The target, a transposase IS200-like domain-containing protein from Planctomycetota: MQKLLAYMITWTTYGTWLQGDERGYVKDGEVLSANPALEKSNLSSITQQITKLNPQQKIKAQNAIIEEAKRINHKIYAIAVCSNHIHIVAENNQIPMSQVVSRYKNIATAALKHTGLMDKIWSKGFDKRFCYDIKEINARIDYVNNHNQK

The starting design, a 67-residue minibinder: MLTAKEFFALLDEFAAEAERRAPGITEAADMRNLDLDDVVAIVFGADSPMYRELRRLSEEFEWYGRQ

Here is the predicted structure of the unmutated complex.
């Protein structure tokens, strides 16, 4: 059984999930409502107000996450904060990823407070990729660093 | 005013309480890519006082880098 050394976690800004609209948002949207007409109206509003980060907001979110990682001694090998999503390659420090993601979402939200964003900044949940050796870690670092160039 | 350190300590307590109420939920959440907001809503209910308190605290804690 391979030892998990690191992971890449990814989450998106609010509204980005609507690309597979008939099913993707509906998967999260067991919480949308029992009223389909109201749900469609809310969904249309959400779609029109997709959260995107400008360059200053990207920097604020990135710095907040990096500083929090230092405070909890969590090694981040690479981070990319894009207009509609975030990638982080980090060591497996035995903290559950659900807690790691929530911590970083919350500190980034706090750093972005009063910068003109909507009430909801991040989508629920996240995505993950596992790294079991140094070669995989380096590949994910390269992947993330290519996002920073764009 | 609630500091970020105090907030994250409370977040850890919410996670621990969720695991006590529903043993195995932490591992299941990691397998299913659920963040802690999802976990608290699933275990205690999206309308629960526990979930509302989590949301309130997350909006009110003092960010470290604000100077």
């Amino acid at each position: 059984m391979q030892k998990l050394l690191a992971y890449m976690i990814t989450w998106t800004t609010y509204g980005t999930w609507l690309q597979g609209d008939e099913r993707g948002y509906v998967k999260d949207g067991e919480v949308l409502s029992a009223n389909p007409a109201l749900e469609k109206s809310n969904l249309s509003s959400i779609t029109q107000q997709i959260t995107k980060l400008n360059p200053q907001q990207k920097i604020k979110a990135q710095n907040a996450i990096i500083e929090e990682a230092k405070r909890i001694n969590h090694k981040i090998y690479a981070i990319a904060v894009c207009s509609n999503h975030i990638h982080i390659v980090a060591e497996n420090n035995q903290i559950p990823m659900s807690q790691v993601v929530s911590r970083y979402k919350n500190i980034a939200t706090a750093a972005l407070k009063h910068t003109g964003l909507m009430d909801k900044i991040w989508s629920k949940g996240f995505d993950k990729r596992f790294c079991y050796d140094i070669k995989e870690i380096n590949a994910r670092i390269d992947y993330v660093n290519n996002h920073n160039q764009k | 005013m609630l500091t970020a350190k105090e907030f994250f300590a409370l977040l850890d307590e919410f996670a621990a309480e969720a695991e006590r109420r529903a043993p195995g939920i932490t591992e299941a959440a990691d397998m299913r890519n659920l963040d802690l907001d999802d976990v608290v809503a699933i275990v205690f209910g999206a309308d629960s006082p526990m979930y509302r308190e989590l949301r309130r605290l997350s909006e009110e804690f003092e960010w470290y880098g604000r100077q």

The site combines a helical face of the target with a nearby stretch of loop and strand. From the binder's first helix, F8 rests against target E68, R103, N106 and I107, while F7 meets target N106 and A15 meets target Q99. In the second helix, binder T26 and D30 sit against target P96, and D30 hydrogen bonds to the backbone of target M97 and S98. The fourth helix lays binder F61 across target N106, I107 and A110.

The rest of the site is more polar. Binder N33, in a loop, hydrogen bonds to target F126 and K128. Binder D35 forms a salt bridge with target K105, and binder D38, in the third helix, leans on target K124.

Every structure and binding effect described here is predicted by computation, not measured. Each trial edits the template, meaning the best binder so far, and is compared with it.

Trial 1 makes the edit A4I and scores far below the template. The original alanine, in the first helix, only grazes target I107, and with isoleucine there the binder has no reliable predicted placement. A bulky, branched side chain may not fit where a methyl group does, though there is no trustworthy structure to confirm it.

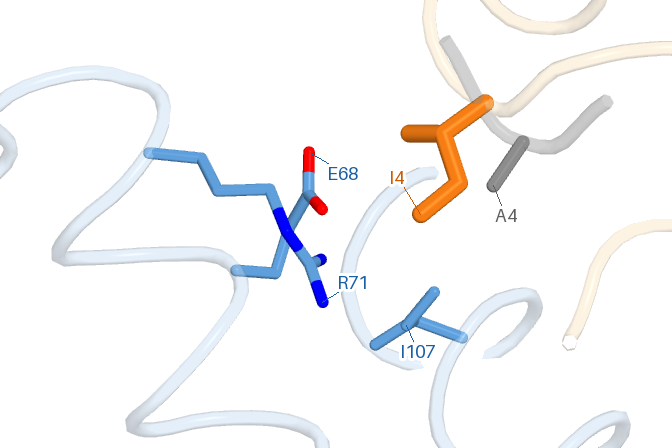
A4I beside target E68, R71 and I107, with the old side chain in gray, the new one in orange and target residues in blue. These views use one predicted model apiece and draw its polar contacts as dashes; the description keeps to bonds found in a majority of the models.

Trial 2, F7I, also scores far below the template. Binder F7 lies against target N106, and once it is replaced the binding arrangement becomes uncertain. Isoleucine is hydrophobic too, so the loss may come from giving up the reach and flat face of the ring.

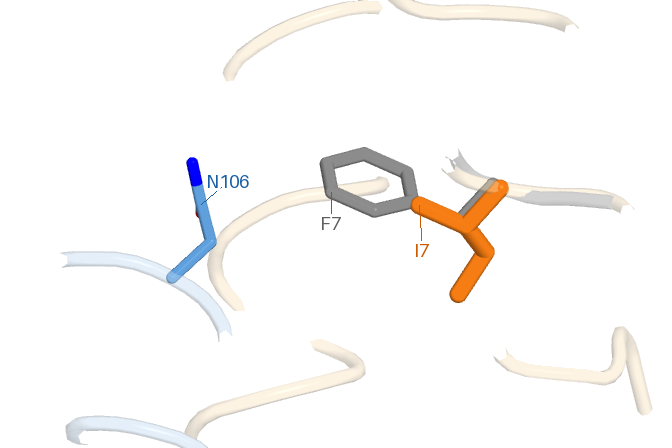
F7I near target N106, with the variant laid onto the template's pose.

In trial 3, F8Y scores far below the template. Binder F8 sits among target E68, R103, N106 and I107, and tyrosine adds just a hydroxyl to its tip. That is enough to leave the complex without a dependable model, perhaps because the hydroxyl finds too little room or no hydrogen bond partner.

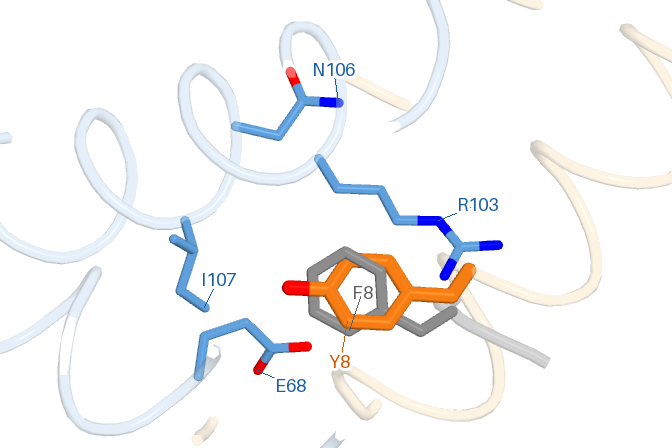
F8Y among target E68, R103, N106 and I107.

Trial 4 tries F8D, and the score falls far below the template's. Aspartate replaces the broad ring with a short, charged group, and no convincing complex emerges. It probably cannot cover target I107 as the ring does, and its charge may be unwelcome near target E68.

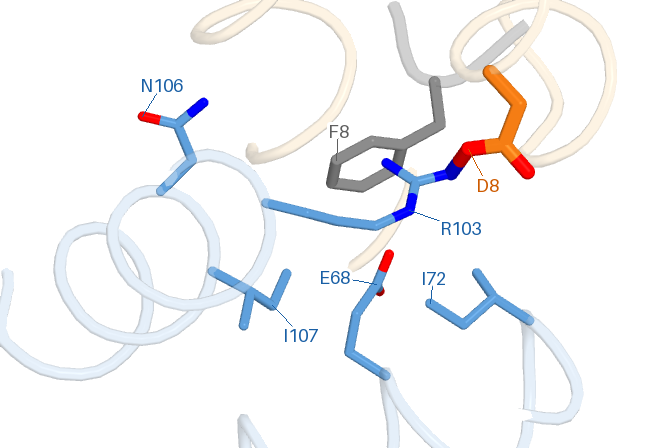
F8D with target E68, I72, R103, N106 and I107.

Trial 5, D38E, scores above the template. In the third helix, glutamate keeps the aspartate's contact with target K124 and adds a hydrogen bond to the backbone of target G125. The extra methylene plausibly lets the same acidic group reach a partner that was too far away. Although binder D30 loses a hydrogen bond to target S98, the balance is favorable, and D38E joins the template.

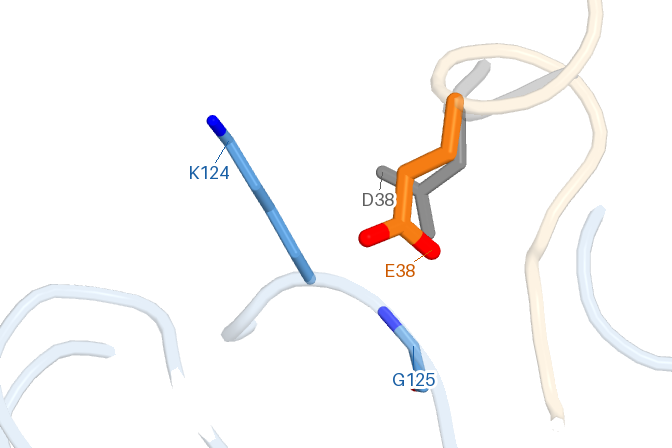
D38E next to target K124 and G125.

With L36G, trial 6 scores far below the new template. The backbone of binder L36, in the third helix, hydrogen bonds to target S102. Glycine bonds to the backbone of target S98 instead, and the binder shifts on the site. Some contacts appear, including binder D35 against target V101, but binder E62 stops packing against target T109 and K113, and binder W63 leaves target K113 for target A64. Glycine is flexible and poor at holding a helix, so it may loosen a segment that positions the rest of the interface.

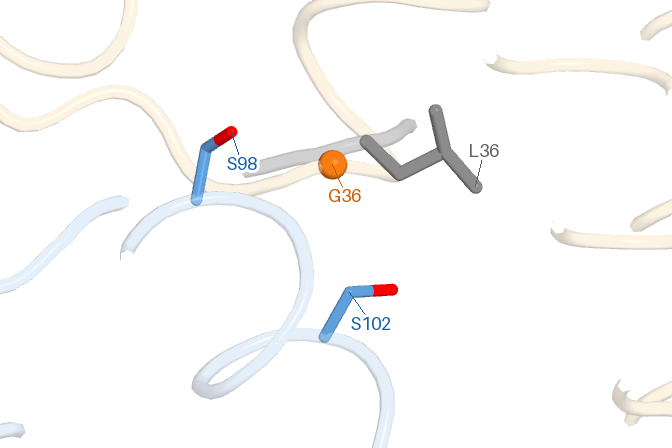
L36G with target S98 and S102.

Trial 7 combines F8L+E38D and scores far below the template. The pair removes the ring beside target I107 and shortens the side chain that reaches target G125, leaving the binder's position unresolved. Both edits could contribute. However, E38D only restores the starting residue, which supports a defined complex, so the unresolved position more likely traces to F8L.

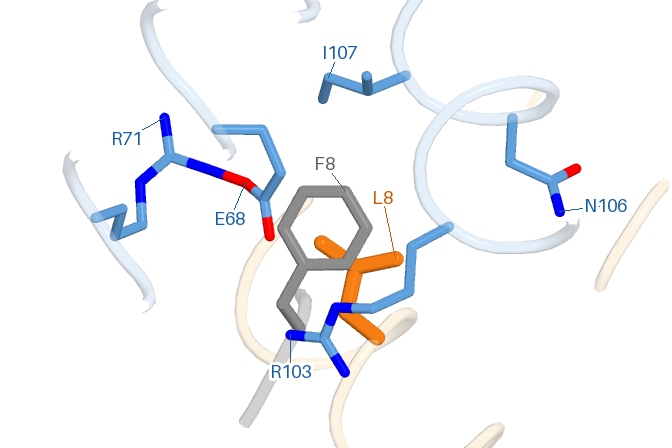
The F8L edit among target E68, R71, R103, N106 and I107.

Q67D, in trial 8, scores below the template. Neither glutamine nor aspartate holds a steady target contact at this end of the binder. The differences appear in the fourth helix, where binder E62 and W63 stop resting on target K113 and the backbones of binder E59 and F61 hydrogen bond to it instead. E62 also loses target T109, while W63 gains target A64. The effect seems indirect, and the contacts do not show how the edit causes it.

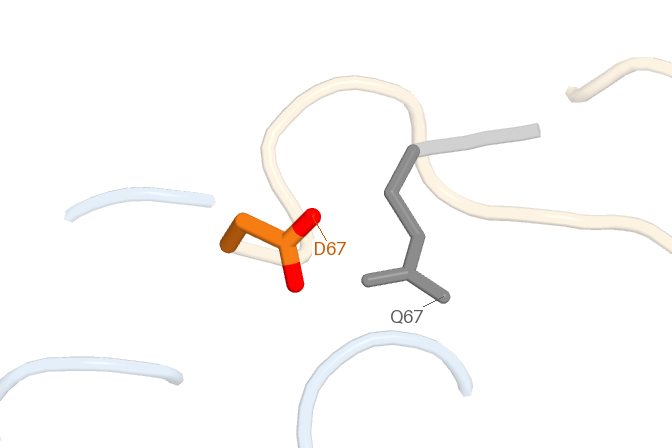
Q67D, with the old binder laid onto the new pose and no target residue close enough to draw.

Trial 9 makes E62D, which scores far below the template. Binder E62, in the fourth helix, lies along target T109 and K113 and forms a salt bridge with that lysine. Aspartate keeps the charge, yet the variant cannot be placed with any certainty. Charge alone appears insufficient, and the shorter reach or weaker helix preference of aspartate may be responsible.

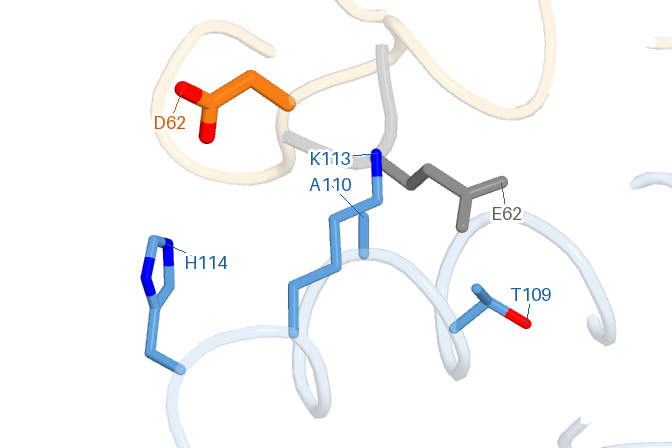
E62D near target T109, A110, K113 and H114.

In trial 10, F8S puts the score far below the template's. Small, polar serine offers little to replace the ring's contact with target E68, R103, N106 and I107. The prediction settles on no clear complex, as might be expected if that patch is left unfilled.

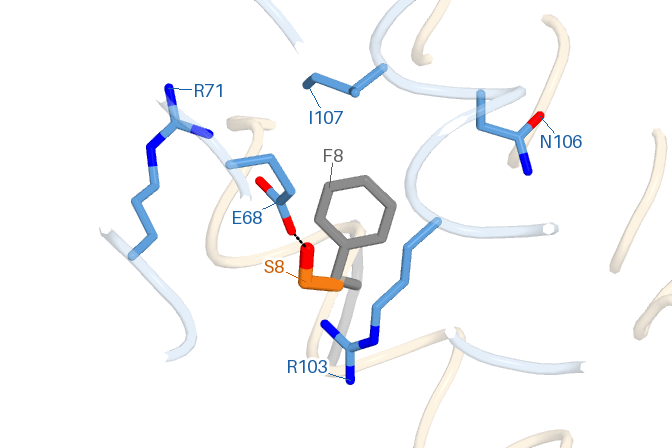
F8S with target E68, R71, R103, N106 and I107.

Trial 11, W63R, scores about level with the template. Tryptophan in the fourth helix rests on target K113, whereas arginine only brushes it. Binder E62 also loses its packing on that lysine, while binder D35 gains contact with target G125. The large ring seems dispensable here, but arginine brings no clear advantage, and the template keeps W63.

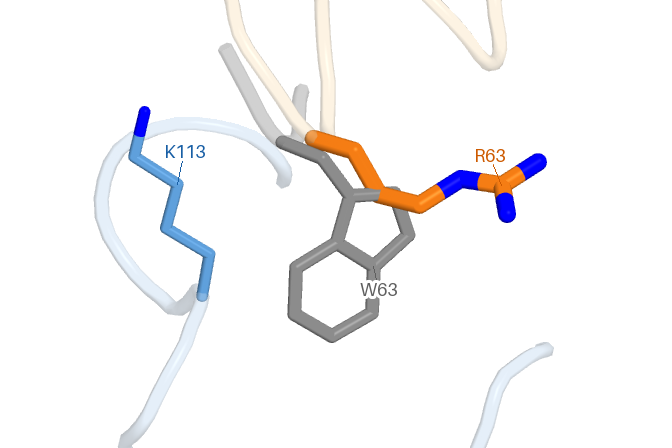
W63R beside target K113.

Trial 12 tries F8H and scores far below the template. Histidine offers a flat ring for the patch around target I107, but no reliable binding arrangement results. Its ring is smaller and more polar than phenylalanine's, which suggests that being aromatic is not enough.

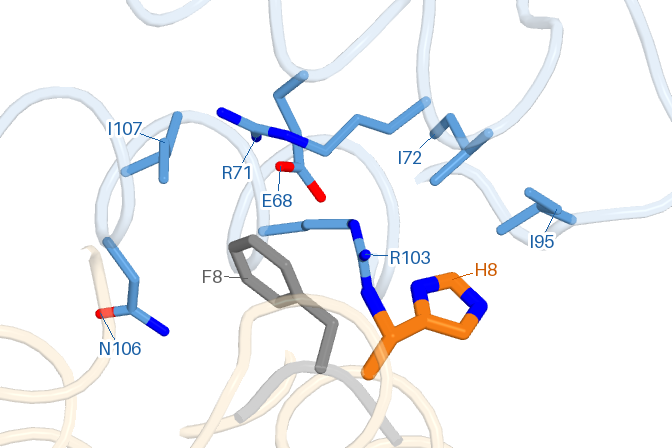
F8H among target E68, R71, I72, I95, R103, N106 and I107.

N33W scores far below the template in trial 13. Binder N33 lies against target F126, pairs backbone to backbone with it, and makes further hydrogen bonds to that residue's backbone and to target K128. With tryptophan, the binder's placement is in doubt. A bulky indole probably cannot reproduce the way a compact amide donates and accepts hydrogen bonds.

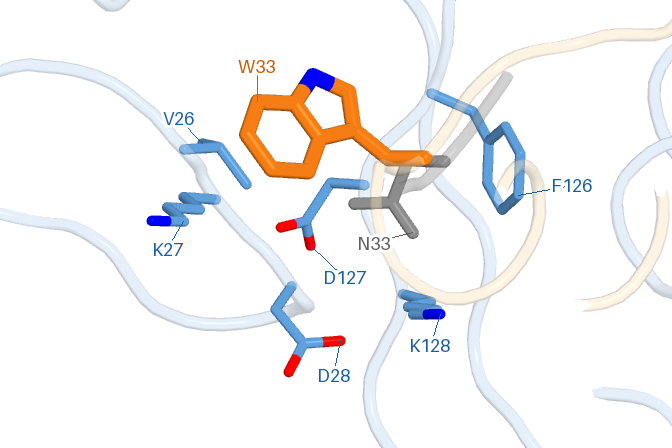
N33W with target V26, K27, D28, F126, D127 and K128.

Trial 14 returns to F8D, now on the template carrying E38, and again scores far below it. The ring that covers target I107 is gone and no credible complex forms. The added hydrogen bond to target G125 apparently cannot make up for that loss.

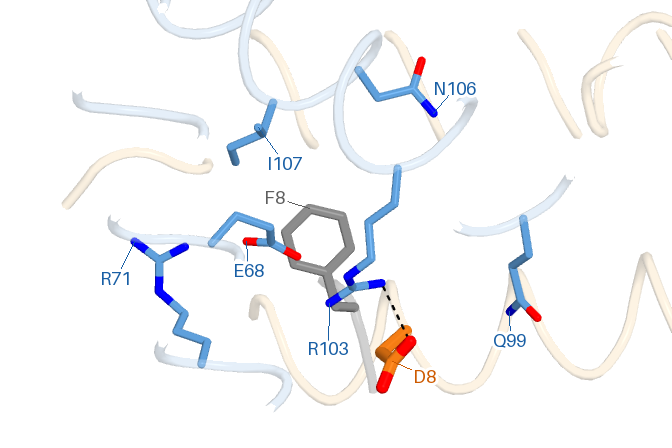
F8D near target E68, R71, Q99, R103, N106 and I107.

Trial 15 pairs L34N+D37E and scores above the template. Before and after, binder loop position 34 only skims target S98 and F126, and position 37, in the third helix, only skims target S102. Binder D35 gains contact with target G125, but that also happens with W63R without a net benefit, so the contacts explain little. Asparagine may suit the loop, or glutamate the helix. Neither edit is tested alone, and both enter the template.

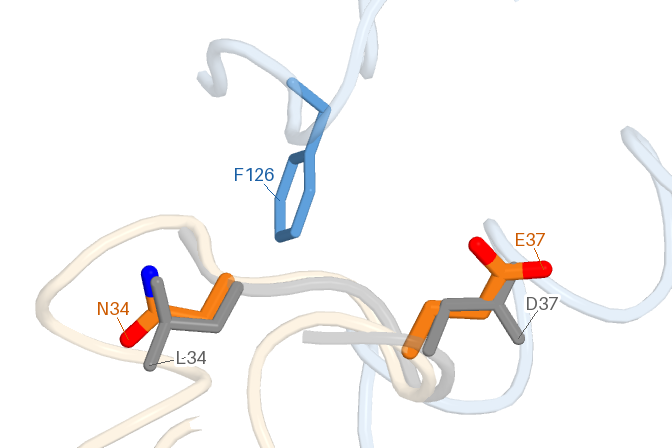
L34N+D37E with target F126.

In trial 16, N33M scores far below this template. Methionine is slimmer and more flexible than tryptophan, yet it too leaves the complex poorly defined. Both replacements lack asparagine's amide, which points to its hydrogen bonding around target F126 and K128 as the likely requirement.

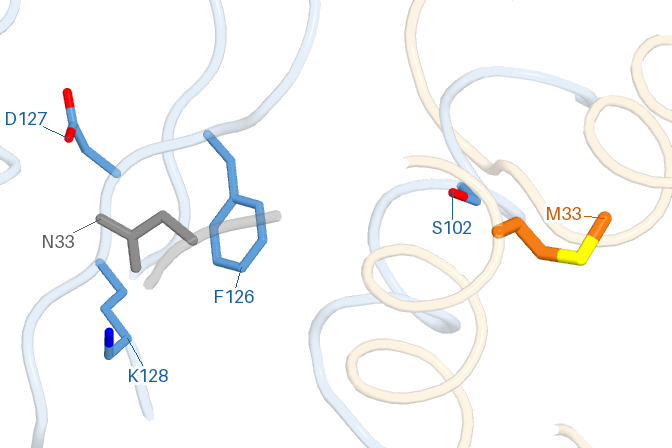
N33M near target S102, F126, D127 and K128, with the variant laid onto the template's pose.

Trial 17, E62H, scores above the template. Glutamate lies against target T109 and K113. Histidine keeps those contacts, extends to target N106 and A110, and hydrogen bonds to N106. Nearby, binder E59 gains a salt bridge with target K113, while binder F61 gives up its contact with target N106. Read alongside E62D, this suggests that covering the target helix matters more at position 62 than negative charge does. E62H is kept.

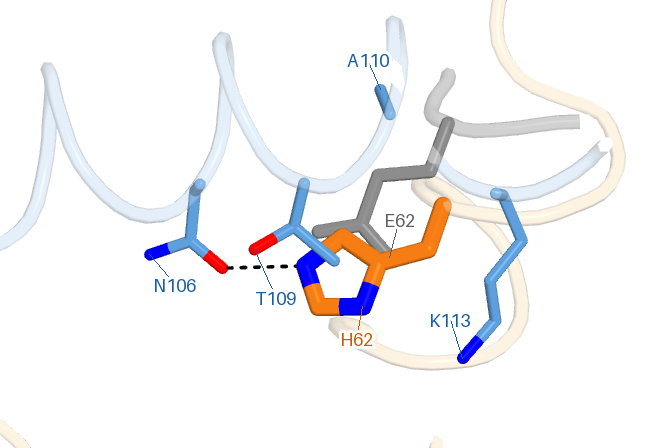
E62H against target N106, T109, A110 and K113.

The best design overall carries L34N+D37E+D38E+E62H. It scores far above the starting design, and its interface is predicted with confidence.

Its sequence: MLTAKEFFALLDEFAAEAERRAPGITEAADMRNNDLEEVVAIVFGADSPMYRELRRLSEEFHWYGRQ

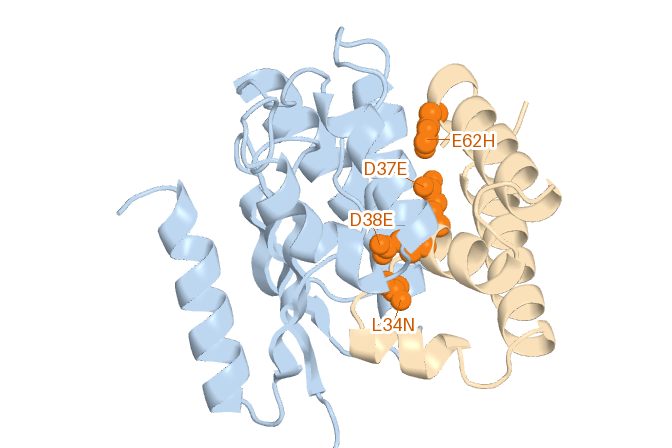
The whole final complex, with the target in pale blue, the binder in pale orange and the side chains that differ from the start as orange spheres.

On this target's helical face, the predictions favor phenylalanine at binder position 8, set among target E68, R103, N106 and I107. Every variant with tyrosine, histidine, leucine, serine or aspartate there fares much worse. Close by, they prefer binder F7 and the small A4 to isoleucine. At binder position 62 they favor histidine, a polar ring that can both cover the helix and hydrogen bond to target N106. Binder D30, D35, E59 and F61 also contribute contacts in the final model, though no trial varies them.

Along the target's loop and strand, the predictions favor polar side chains that reach the backbone: asparagine at binder position 33 for target F126, and glutamate at 38 for target G125. Binder N34 and E37 are favored as a pair, and position 63 tolerates arginine. For predicted binding, the changes to avoid are large hydrophobic residues at 33, glycine at 36, aspartate at 62 or 67, and giving up the phenylalanine at 7 or 8.